# A nanobody against a Mor-domain protein

The nanobody covers a largely helical surface of a Mor transcription activator domain-containing protein from Caldovatus sediminis, where charged side chains lie beside a patch of leucines and a tryptophan. All structures and outcomes here come from computation, not from experiment.

Target sequence: MVEIPPPAELSRLAALIGGEATLRLIEAHGGTRIFVPARPNQGHPLARTIGLEAARALAAEWGSTWLKVPLCRHWRVRVYRARGESYKAIARRLGMDESGVWRILHAARMTGEARQTDLFSET

Starting nanobody: QVQLQESGGGLVQPGGSLRLSCAASGSILSDYSVGWYRQDPGKGRELVALILRVGNTYYAGSVKGRFTISRDNAKNTVYLEMSSLKPEDTAVYYCNAGRTLIRSDELDFWGQGTQVTVSS

Numbering is sequential along each chain. Mutations are always in the nanobody, and each variant is compared with the parent sequence, the best design up to that point.

## Around target R12

Is the L52H, Y58L, R99G variant worth synthesizing, judged by its predicted binding? L52 rests on target R12 and L16, Y58 on target A15, and R99 grazes target W62. No, it is predicted to bind far worse. No reliable pose emerges. Weakened nonpolar packing could explain this, but the three mutations cannot be separated.

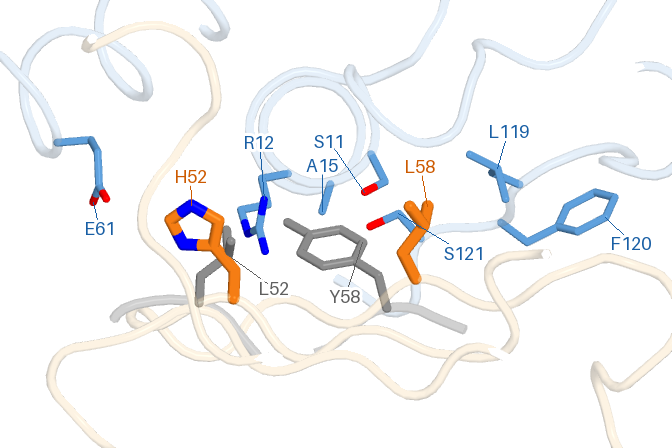
Y58L and L52H near target R12, A15 and E61, with old side chains gray, new ones orange and the target blue. Dashes in these pictures mark polar contacts in a single prediction; only those that persist from model to model count as bonds in the text.

What does S33E do to complex formation? S33, in CDR1, lies against target R12 and hydrogen-bonds to target E61. The complex is predicted to be disfavored, with no dependable pose. A carboxylate here may repel E61.

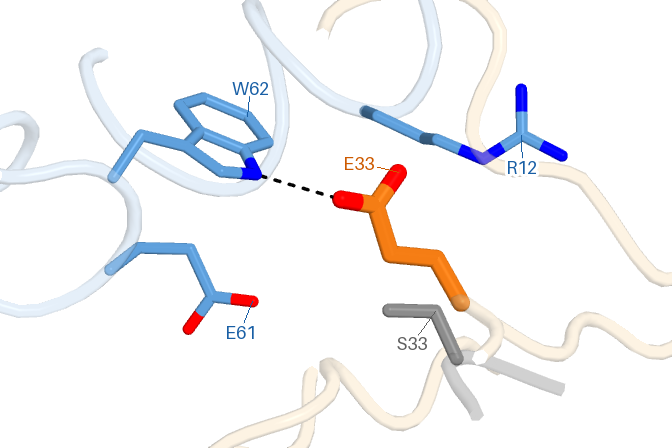
S33E with target R12, E61 and W62.

Would D108K be a gain or a loss? D108, in CDR3, forms a salt bridge with target R12. A predicted loss, and the binder's placement becomes uncertain. Reversing the charge presumably turns attraction into repulsion.

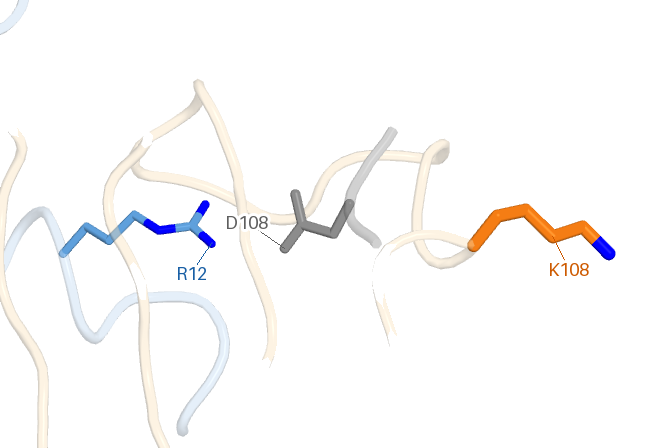
D108K, overlaid on the parent's pose, beside target R12.

Where does L52K stand relative to the parent sequence? This CDR2 leucine contacts target R12 and L16. The variant falls behind in predicted binding, without a convincing pose. Lysine probably suits neither the positive arginine nor the nonpolar leucine.

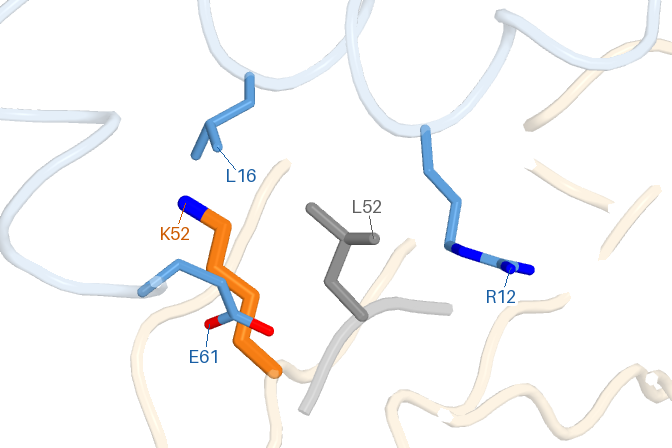
L52K with target R12, L16 and E61.

## CDR2 and the tip of CDR3

Is T57Y worth making? T57, in CDR2, has no lasting contact with the target. Probably not; modelled binding looks about the same. The tyrosine finds no steady partner either. Binder V54 now meets target E61 and binder I102 meets target E9, to little apparent effect.

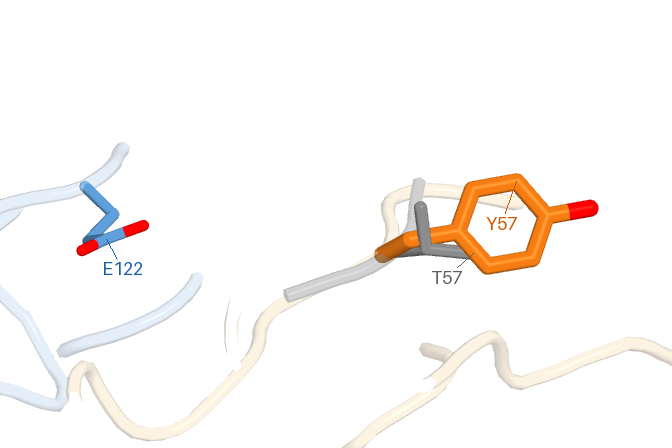
T57Y and target E122.

How does I102V affect complex formation? I102, in CDR3, nestles against target L10, L13 and P70. The mutation is predicted to leave the complex essentially unaffected. Valine keeps L10 and P70 but loses L13. Neighboring binder L101 gives up packing on target R12 while gaining target L16 and a backbone hydrogen bond with L13, which may compensate.

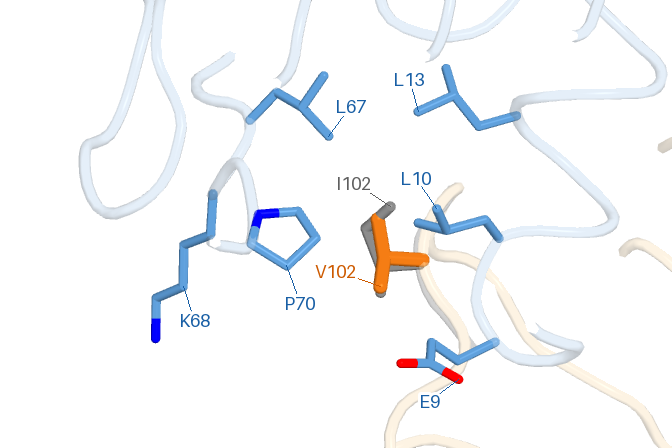
I102V among target L10, L13 and P70.

Would S33N, L50F and Y58K together be a gain or a loss? S33 touches target R12 and E61, L50 touches R12, and Y58 covers target A15. A loss is predicted, with no trustworthy pose. Crowding by phenylalanine or a charge beside A15 could be responsible, though neither is tested alone.

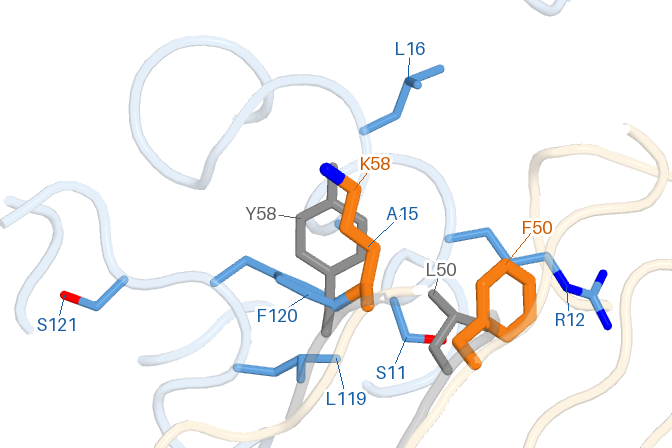
Y58K and L50F near target S11, R12, A15 and L16.

Where does V54R stand against the parent sequence? V54, in CDR2, only brushes target A60 and E61. Ahead in predicted binding, so V54R is carried forward. The arginine lies against A60 and hydrogen-bonds to its backbone, apparently reaching a partner that the short, nonpolar valine cannot use.

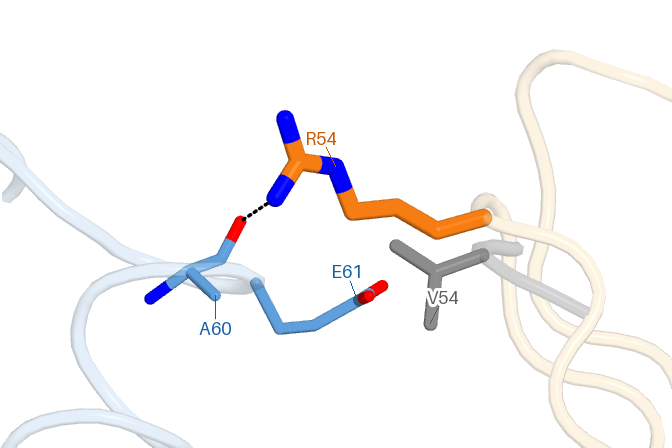
V54R beside target A60 and E61.

Is the T57L, N96W, I102Y variant worth synthesizing? T57 now skims target residues 120 to 122, N96 hydrogen-bonds to target R12, and I102 sits on target L10, L13 and P70. No, it is expected to bind far worse, and no reliable pose is found. The large rings may crowd the interface, and tryptophan may forfeit the bond to R12, but the blame cannot be assigned.

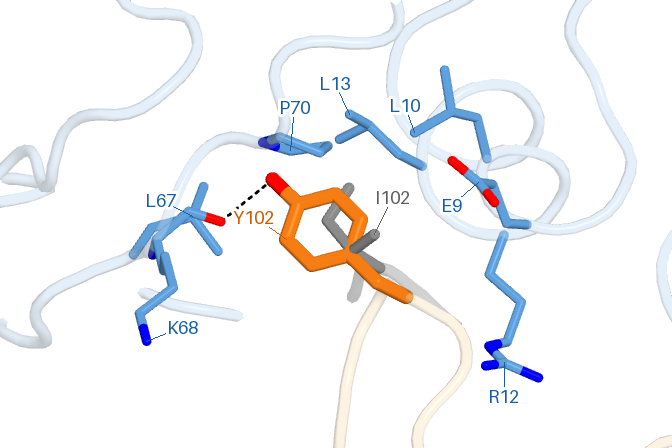
I102Y with target L10, L13 and P70.

## The base of CDR2 and the target's tail

What is the outcome of Y59G for complex formation? Y59 makes a backbone hydrogen bond with target F120 and leans on target E122. Little change is predicted. Glycine holds neither contact, and binder L47 and Y58 also lose contacts with the tail, while Y58 gains target L16. The tail therefore seems to contribute little.

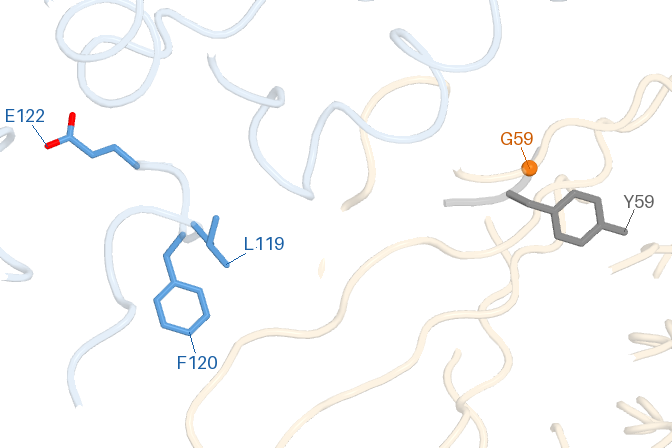
Y59G near target L119, F120 and E122.

Would L50I be a gain or a loss? L50, in CDR2, rests on target R12. Neither, by prediction. Isoleucine keeps R12 and adds target S11, which binder Y37 also reaches, while binder L47 lets go of target Q116 and L119. A similarly sized aliphatic side chain appears to serve equally well.

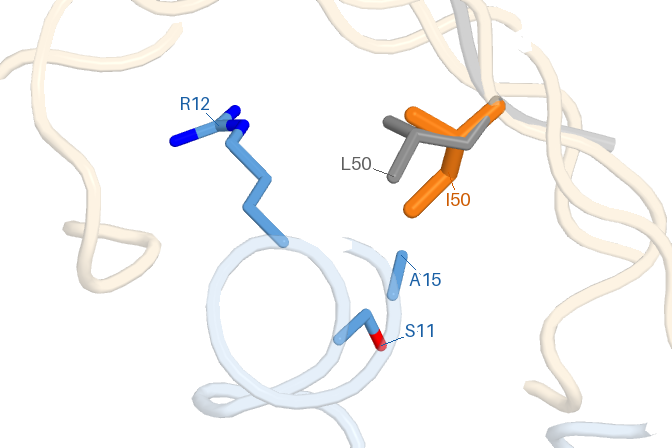
L50I with target S11, R12 and A15.

## The faces of target R12, E61 and W62

Where does G98F stand relative to the parent sequence? G98, in CDR3, makes only glancing contact with target R12. Far ahead in predicted binding, and G98F joins V54R in the parent. The ring packs against both R12 and target W62, probably filling space that glycine leaves empty. Aromatic rings generally pair well with arginine and tryptophan. Binder R53 also gains a backbone hydrogen bond to target E61, binder L50 leaves R12, and contacts with the tail shift.

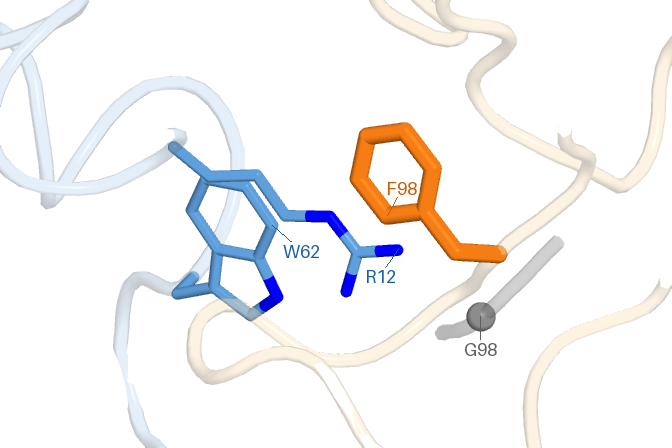
G98F with target R12 and W62.

Is the L50A, L52I, F98I variant worth making? L50 now grazes target A15 and L16, L52 contacts target L16 and E61, and F98 lies on target R12 and W62. No, its computed binding is far worse, and its pose is unresolved. Losing the ring at 98 is a plausible cause, although the two CDR2 mutations may contribute.

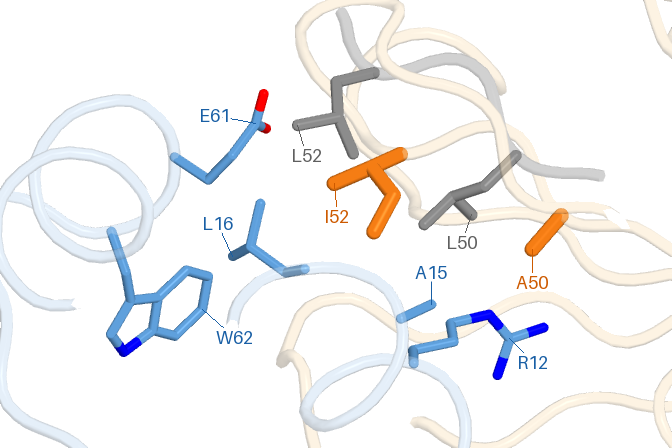
L52I and L50A near target R12, A15, L16 and E61.

How do S33N, R103P and S104E together affect complex formation? S33 now lightly touches target E61, and S104 target R12. R103 packs against target E9 and R12 and shares a backbone hydrogen bond with E9. The complex is predicted to be favored, and all three are kept.

N33 settles against E61, P103 retains the packing on E9 and R12 without the hydrogen bond, and E104 has no steady partner. Binder L52 loses E61, and binder E46 leaves the tail. The contacts do not clearly explain the gain. Proline may stiffen the loop, or less positive charge near R12 may help, but no mutation can be credited alone. S33N also appears in an earlier losing variant, so its own effect is unknown.

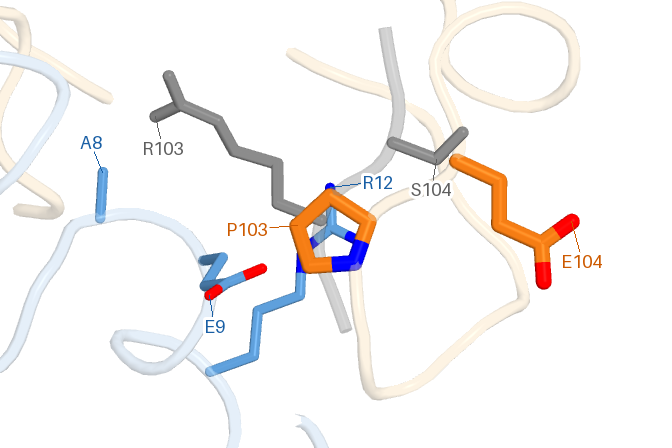
R103P and S104E near target A8, E9 and R12.

Would N56K, L101I and L107D be a gain or a loss? N56 and L107 have no stable target contacts, whereas L101 sits among target R12, L13, L58, W62 and L67. A predicted loss. K56 and D107 also find no steady partner. I101 makes a backbone hydrogen bond to R12 but no longer reaches L67. Binder F98 loses W62 and binder R53 its packing on target E61, despite added contacts from binder L52 and I102. Isoleucine's earlier branching may fit this pocket less well, though it is not tested alone.

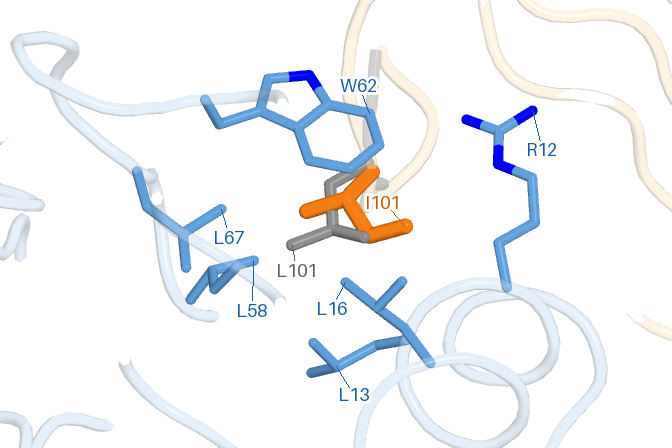
L101I among target R12, L13, L58, W62 and L67.

## What the target wants

The best design carries S33N, V54R, G98F, R103P and S104E. Its modelled interface is confident, and it is predicted to bind far better than the start.

Its sequence is: QVQLQESGGGLVQPGGSLRLSCAASGSILSDYNVGWYRQDPGKGRELVALILRRGNTYYAGSVKGRFTISRDNAKNTVYLEMSSLKPEDTAVYYCNAFRTLIPEDELDFWGQGTQVTVSS

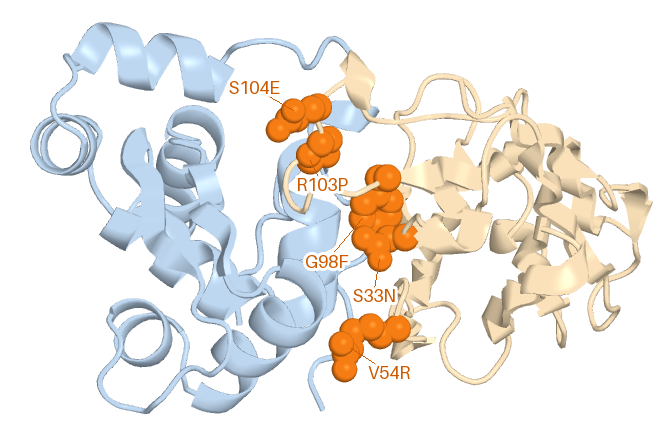
The whole final complex, with the target pale blue, the binder pale orange and the mutated side chains as orange spheres.

The predictions favor surrounding target R12 with an acid at binder position 108, a hydrogen-bonding side chain at 96, the backbone of 100, and an aromatic ring at 98 that also meets target W62. They favor keeping leucine at 101 in the nonpolar pocket, with isoleucine or valine at 102. Binder R53 supplies a salt bridge to target E61, and Y58 covers target A15 and L16. Arginine is favored at 54, although its contact with target A60 is not a steady feature of the final model. N33, P103 and E104 are supported only as a set.

The predictions argue against glutamate at 33 and lysine at 52 or 108, and, less certainly, against large rings at 50, 96 and 102. Binder positions 57 and 59, near the target's tail, appear to matter little.